# A helical minibinder on a DUF3501 protein

The surface this binder covers has two parts. One is a helical face where arginines, lysines and glutamates lie beside hydrophobic side chains, and the other is a stretch of strands with their neighboring loops. Both belong to a DUF3501 domain-containing protein from Clostridiales Family XVII. Incertae Sedis.

Target sequence: MKPLTLSDIMDIRDYERARDHIRRQVIALKKVRRVGIGPRVSVVFENRETMKFQIQEMCRIEHIVDPALVQQEIDVYNDLLPEGLAIGATLLIELVQQDDMPAILKELSGLEETVWLTFGDQKVHAEAELGRSTEEKTSTVHYLTFRFTPAQRQALAETDRAELVTTHPAYSYRTPLAPTTVASLVADLLES

The binder has 63 residues in three helices. Helix 1 touches both parts of the site, helix 2 lies against the helical face, and helix 3 meets the loops.

Starting binder: MDKELERDYRAQFFIIFHLNPNNDELKERVYEIYKELAIKEGAKEEDIYKVYQIVVKAIKARQ

In silico complex, binder last:
């Protein structure tokens, strides 16, 4: 995907006027791009629109209007948008207050290294951000990158069946992606 | 609180706090702003606070 630039970021007064509409559009976009994998894991495929919203919310919250400071925010969030034929995603291990969080995070150590996107005869391994897990436990949040060859992009565009898969010994699941989810991912890869 | 909204607020907190792990004042400001929005959407204050605490605890656990 192409990185965000200053020209993508609305003037803060324009953003304030449009914010409710933009937020509703982003919520709807996230519904298409969120995939549940088993009982406690969800993945959101991020794109330019989800990150642009984050940048604009940060600038709103922190009252950032100086273009140099806006650029600093852009640079931070661009780290979550892989360049080229790739899609970034956020993996969340969903915990509630009643859970034994240390025990679950220990049991699921290495989960982030076992995430795959499969379609037809293709298999794309998600690359997890380094340093998010120790040998003894995992984090509740991971940033993932799915990298595609041109042939894999074409296969994804043509598939009638794509799945997210975890292969961790304590958490082995597969979940089909809705056709609308696949179409949204393909659209992003075509704009790369 | 609706599960989809809870996931959305949790993800918002995680993205922001992950990218700003040592800025406790920012985390508090973000919480206050998103709490107000969540209450307008029908959430109980205690529910959004629990989500916030889970995220803060998880970020600190990485340190």
């Amino acid at each position: 995907m192409k990185p965000l630039t200053l020209s993508d970021i609305m003037d803060i007064r324009d953003y304030e006027r449009a914010r409710d509409h933009i937020r509703r559009q982003v919520i709807a976009l996230k519904k298409v791009r969120r995939v549940g994998i088993g009982p406690r894991v969800s993945v959101v495929f991020e794109n330019r629109e989800t990150m642009k919203f984050q940048i604009q919310e940060m600038c709103r919250i922190e009252h950032i209007v100086d273009p140099a400071l806006v650029q600093q925010e852009i640079d931070v969030y661009n780290d979550l948008l892989p360049e080229g034929l790739a899609i970034g995603a956020t993996l969340l291990i969903e915990l509630v207050q009643q859970d034994d969080m240390p025990a679950i995070l220990k049991e699921l150590s290495g989960l982030e290294e076992t995430v795959w996107l499969t379609f037809g005869d293709q298999k794309v391994h998600a690359e997890a951000e380094l340093g998010r897990s120790t040998e003894e436990k995992t984090s509740t949040v991971h940033y993932l990158t799915f990298r595609f060859t041109p042939a894999q992009r074409q296969a994804l565009a043509e598939t009638d069946r794509a799945e997210l898969v975890t292969t961790h010994p304590a958490y082995s699941y597969r979940t089909p992606l809705a056709p609308t989810t696949v179409a949204s991912l393909v659209a992003d890869l075509l704009e790369s | 609180m609706d599960k989809e909204l809870e996931r959305d607020y949790r993800a918002q907190f995680f993205i922001i706090f992950h990218l700003n792990p040592n800025n406790d004042e920012l985390k508090e400001r973000v919480y206050e702003i998103y709490k107000e929005l969540a209450i307008k959407e029908g959430a109980k204050e205690e529910d959004i606070y629990k989500v916030y605490q889970i995220v803060v605890k998880a970020i600190k656990a990485r340190q």

All structures and binding effects described here come from a model, and none has been measured experimentally. Each variant is made from, and compared with, the best design so far, called the reference.

## E41K

E41K is predicted to be strongly deleterious. In the starting binder, E41 on helix 2 forms a salt bridge with target R23. With lysine there, the model cannot place the binder reliably. The likely reason is that an attraction has become a repulsion between positive side chains. The starting design remains the reference.

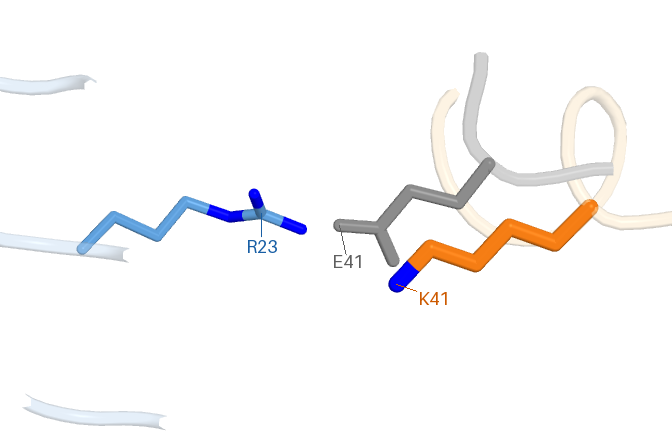
E41K beside target R23, with the old side chain in gray, the new one in orange and the target in blue. Each close-up shows one of several predicted models, with close polar atoms joined by dashes; the text follows the consensus of the predictions, so the two can differ.

## R10F

R10F is predicted to be neutral and is not kept. Arginine and phenylalanine at this helix 1 position both rest against L92 on a target strand, which suggests that the ring can stand in for the aliphatic stem of arginine. Elsewhere, binder E4 gains contact with target K31, and binder Q12 loses its hydrogen bond to target Q54.

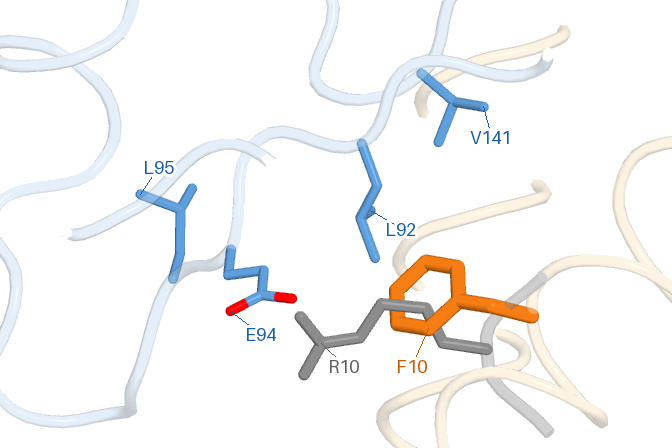
R10F with target L92, E94, L95 and V141.

## D8K/Q12L

The double mutation D8K/Q12L is computed to be unfavorable. On helix 1 of the reference, D8 pairs with target K30, while Q12 lies against target F53 and hydrogen-bonds to Q54. The variant has no well-defined placement. Lysine reverses a charge and leucine cannot make the side-chain hydrogen bond, so either could be responsible. Both are dropped.

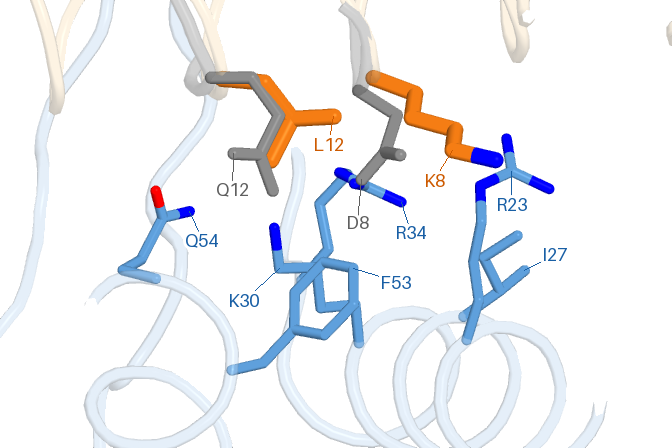
D8K/Q12L laid onto the earlier design's pose, near target K30, R34, F53 and Q54.

## R62Q

With R62Q the design is far more likely to bind, by the model. At the end of helix 3, binder R62 presses against target S139 and R132, bringing like charges together. Glutamine keeps the S139 contact and hydrogen-bonds to both the backbone and side chain of target T140. The gain plausibly comes from removing a repulsion and giving the loop a neutral polar partner.

Contacts shift elsewhere too: binder F14, H18 and I54 now touch target T140, V141 and Q97, respectively, while binder D8 loses its salt bridge to target K30. This variant becomes the reference.

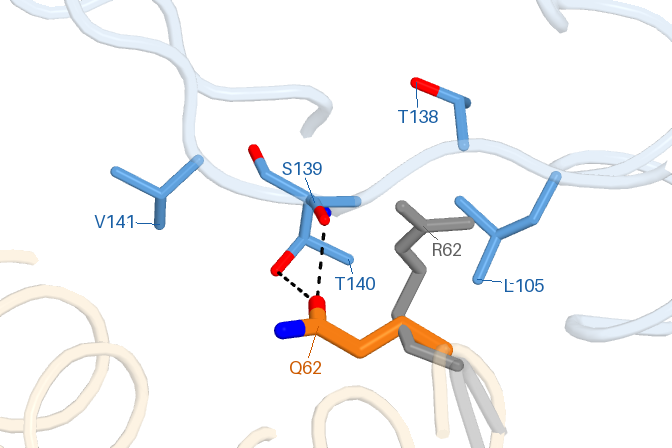
R62Q, with the old binder laid onto the new pose, beside target T138, S139, T140 and V141.

## A61K

A61K is predicted to be harmful. Binder A61, on helix 3, sits against target M101 and P102. Lysine preserves that packing, and its backbone gains a hydrogen bond to target K137, so the local contacts do not explain the result. The reference keeps alanine.

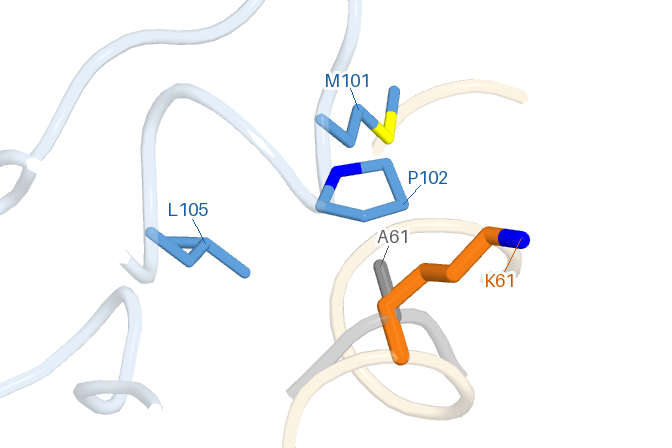
A61K with target M101, P102 and L105.

## A61K/Q62R

A61K/Q62R is computed to be highly unfavorable and is set aside. Neither new residue holds a steady contact, so binder position 61 gives up target M101 and P102, and position 62 gives up S139 and T140. The penalty exceeds that of A61K alone, which points to an added cost from arginine, perhaps through repulsion by target R132.

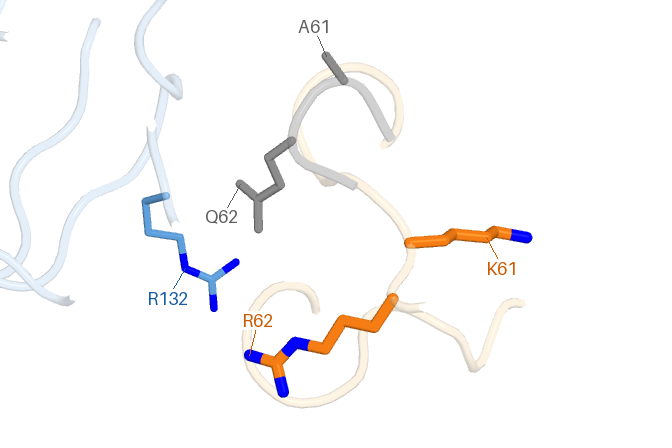
A61K/Q62R near target R132, with the old binder laid onto the new pose.

## E41Y

By the model, E41Y leaves the design much less likely to bind. The mutation removes the carboxylate that pairs with target R23, and no dependable bound arrangement emerges. Since a neutral aromatic residue and a positive one both fare badly here, the loss of the acid itself appears to matter. Binder E41 stays.

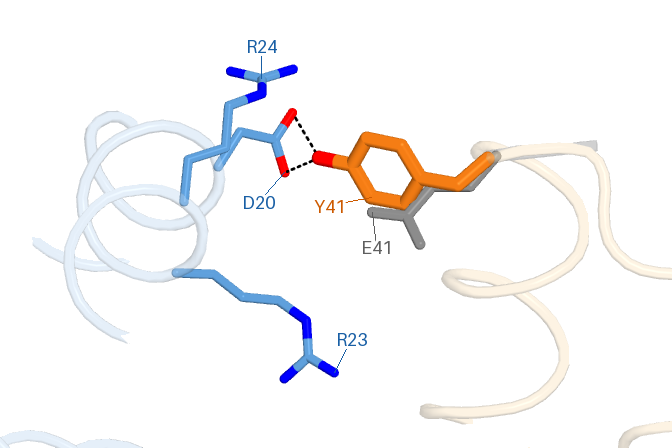
E41Y with target D20, R23 and R24.

## L37E

L37E is predicted to be beneficial. Leucine at this helix 2 position only grazes target R19 and R60, whereas glutamate forms salt bridges with them. A polar side chain probably suits these charged surroundings better than a hydrocarbon, which offers a guanidinium group no hydrogen bond partner. L37E joins R62Q in the reference.

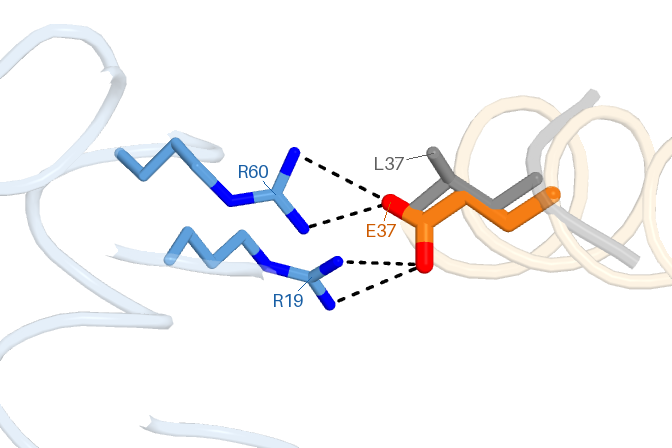
L37E with target R19 and R60.

## I54E

The model finds I54E neutral. Binder I54, on helix 3, touches Q97 in a target loop. Glutamate touches V96 as well and accepts a hydrogen bond from the Q97 backbone. The cost of desolvating an acid may offset this, as may the loss of the salt bridge between binder E4 and target R34. The reference is unchanged.

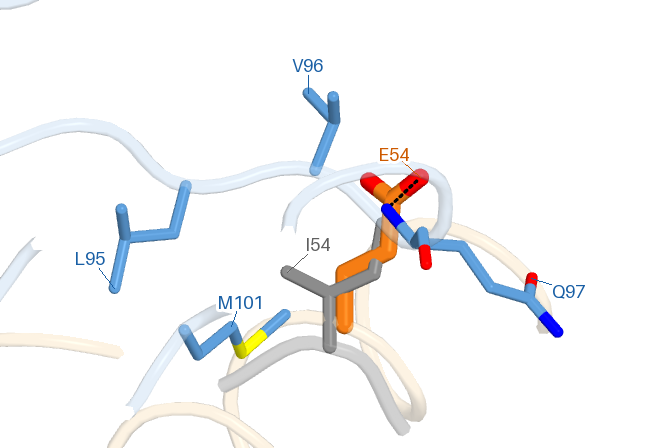
I54E with target L95, V96, Q97 and M101.

## E37Q

E37Q is predicted to be harmless but brings no gain, so glutamate stays. The salt bridges to target R19 and R60 give way to a hydrogen bond with R19. That a neutral amide does about as well suggests that the advantage over leucine owes more to polarity than to negative charge.

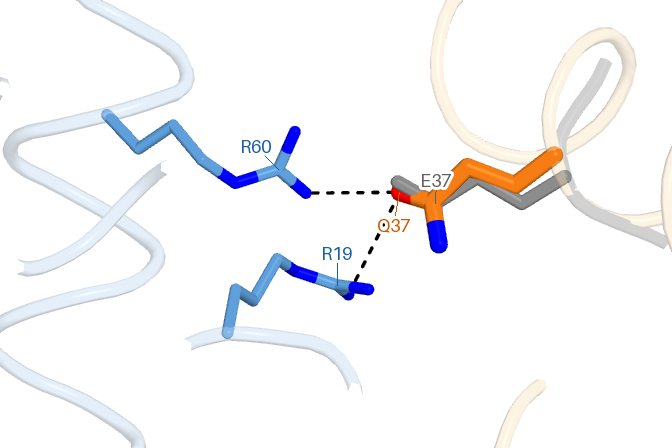
E37Q with target R19 and R60.

## Y9D/Q62H

Together, Y9D/Q62H are predicted to be deleterious. On helix 1, aspartate replaces the tyrosine's hydrogen bond to target R23 with a salt bridge, while binder E41 loses its own bridge to that arginine. On helix 3, histidine bonds to the backbone of target T138 and S139, and the glutamine's bonds to T140 disappear. Competition between acids for R23 could explain the result, as could the loss at T140. The two mutations are not tested separately, and neither is kept.

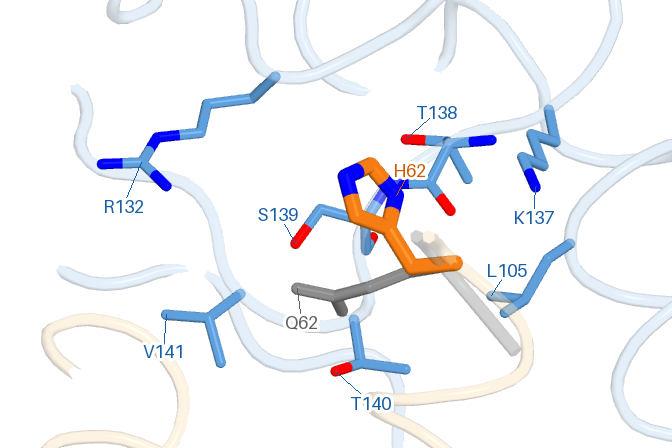
Q62H with target R132 and the segment from K137 to V141.

## F14L/I54E

F14L/I54E is computed to be favorable. On helix 1, F14 contacts target L92, T140 and V141, and the smaller leucine retains only L92. Binder E54 again lies against target V96 and Q97 and bonds to the Q97 backbone. Elsewhere, binder R10 gains contact with target E94 and a hydrogen bond to the L95 backbone, and binder D8 pairs with target R34.

I54E alone is neutral on the same reference, so the gain seems to need F14L, either by itself or in combination. A smaller side chain may let helix 1 settle differently against the strands and loop. Both mutations enter the reference.

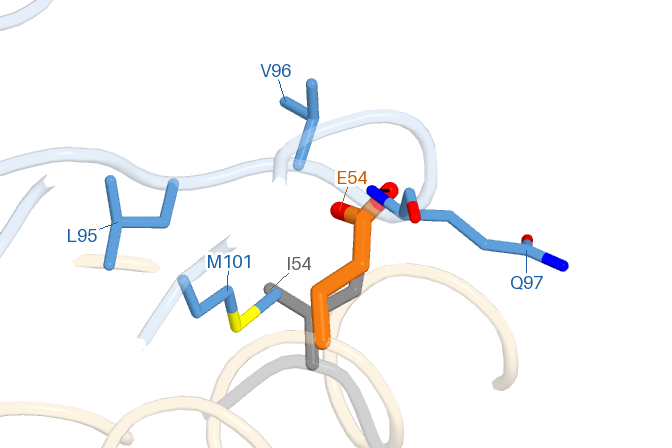
I54E, from the F14L/I54E variant, with target L95, V96, Q97 and M101.

## L19Q/E37R

The predicted effect of L19Q/E37R is neutral. On helix 1, glutamine exchanges the leucine's packing against target Y77 for hydrogen bonds to Y77 and Y143. Binder E37 pairs with target R19 and R23 in the current reference. Arginine lies against those same residues despite the like charge, and finds a partner in target E57.

The mixed charges around binder position 37 may accommodate either sign, although one mutation could also be masking the other. Neither is carried forward.

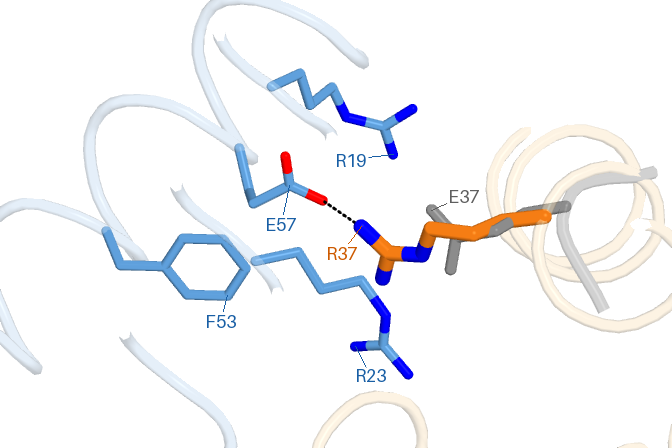
E37R with target R19, R23, F53 and E57.

## E4D/I16M

The E4D/I16M variant is about as likely to bind as the reference, by the model, and is not adopted. Both mutations lie on helix 1. The shorter acid loses the salt bridge to target R34 and only brushes K31. Methionine keeps the isoleucine's contact with target M58 and extends to E57 and I61. A loss and a gain may cancel, or both may be unimportant.

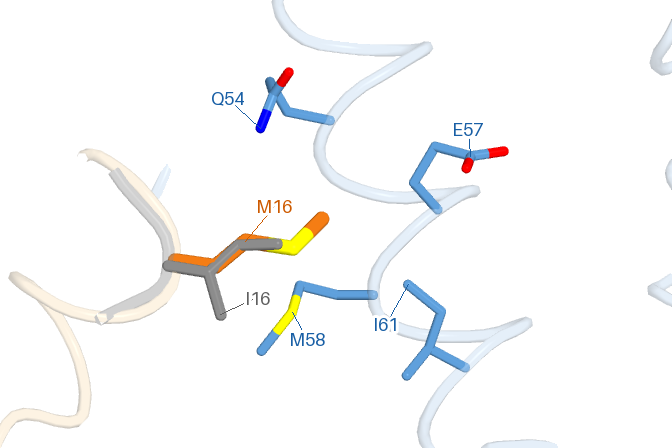
I16M with target Q54, E57, M58 and I61.

## K57I

K57I is computed to make little difference. Lysine and isoleucine at this helix 3 position both lean on target M101, suggesting a contact that uses the side chain's carbon atoms and has no need of its charge. The reference retains lysine.

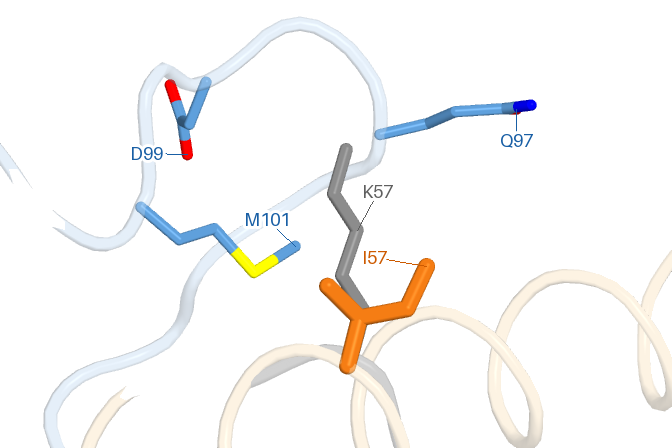
K57I with target Q97, D99 and M101.

## A61K on the current reference

In a binder that now also carries F14L, L37E and I54E, A61K is predicted to be harmless. Alanine and lysine each touch target P102, and no other contact changes. The earlier penalty thus seems to depend on the rest of the design, though the contacts do not show how. Alanine stays.

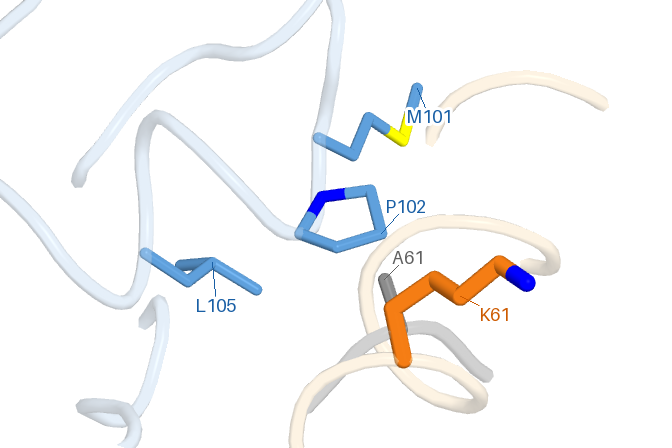
A61K beside target M101, P102 and L105.

## I33V

I33V has a neutral predicted effect and is not kept. Valine is shorter than isoleucine by a methylene group but still reaches target I61 from helix 2. Either branched side chain appears sufficient for this hydrophobic contact.

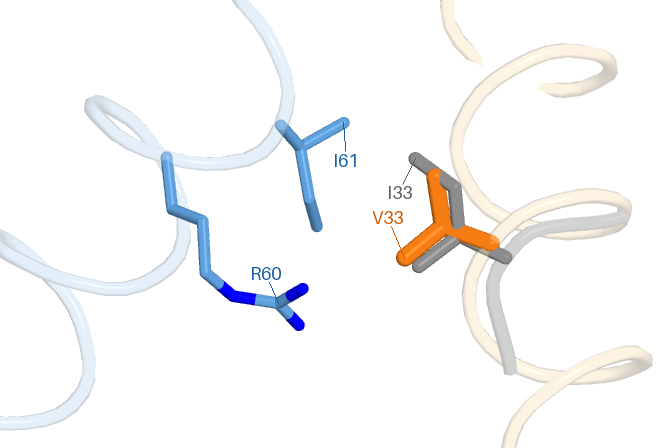
I33V with target R60 and I61.

## E54S

E54S is computed to be neither favorable nor unfavorable. Serine keeps the contacts with target V96 and Q97 but hydrogen-bonds to the backbone of L95, while binder K57 takes up a bond to the target Q97 backbone. The loop seems able to accept polar partners in more than one arrangement. The reference keeps glutamate.

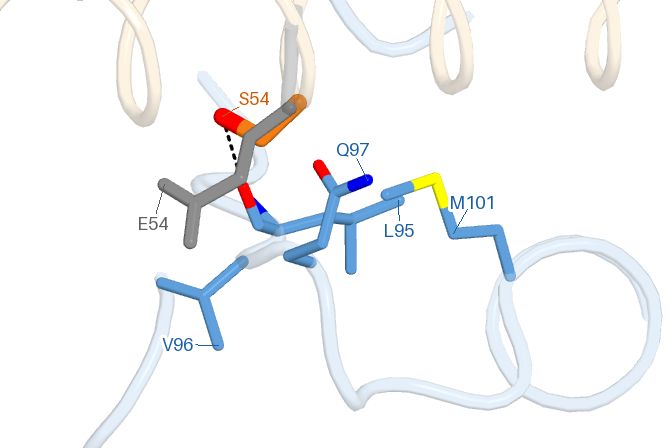
E54S with target L95, V96, Q97 and M101.

## The F14L/L37E/I54E/R62Q design

The best design of the series carries F14L/L37E/I54E/R62Q. By the model, it is far more likely to bind than the starting design, and its interface is predicted with confidence.

Final binder: MDKELERDYRAQFLIIFHLNPNNDELKERVYEIYKEEAIKEGAKEEDIYKVYQEVVKAIKAQQ

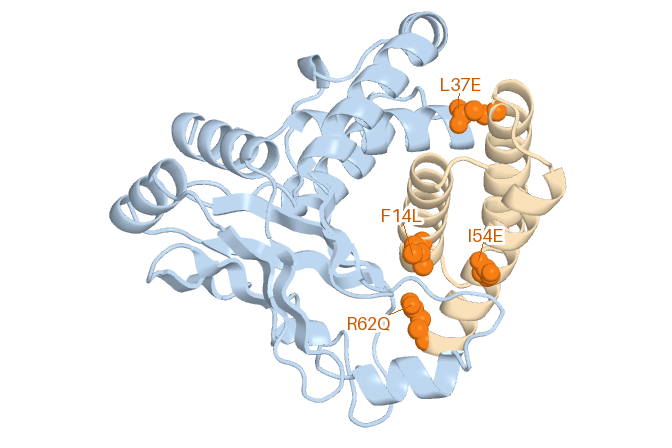
The whole final complex, with the target in pale blue, the binder in pale orange and side chains that differ from the start as orange spheres.

## What this target wants from a binder

The predictions most clearly favor glutamate at binder position 41, facing target R23, and glutamine at position 62, where a neutral amide bonds to target T140. At position 37 they favor a long polar side chain over leucine, with glutamate and glutamine about equal beside target R19. Leucine at position 14, against target L92, is favored in combination with E54, although position 54 itself tolerates quite different side chains.

Hydrophobic contacts complete the modelled interface. Binder I15, I16 and L19 meet target T90, M58 and Y77, respectively, and binder V30 and I33 meet target I61. Single substitutions that preserve packing at binder positions 10, 33 and 57 are predicted to be neutral.

The predictions argue against lysine or tyrosine at position 41 and against arginine at position 62, close to target R132. They also disfavor D8K/Q12L and Y9D/Q62H as pairs. Alanine is the safer residue at position 61, where lysine is at best neutral. An added hydrogen bond or salt bridge does not reliably improve predicted binding on this surface, so each is best judged alongside the contacts it displaces.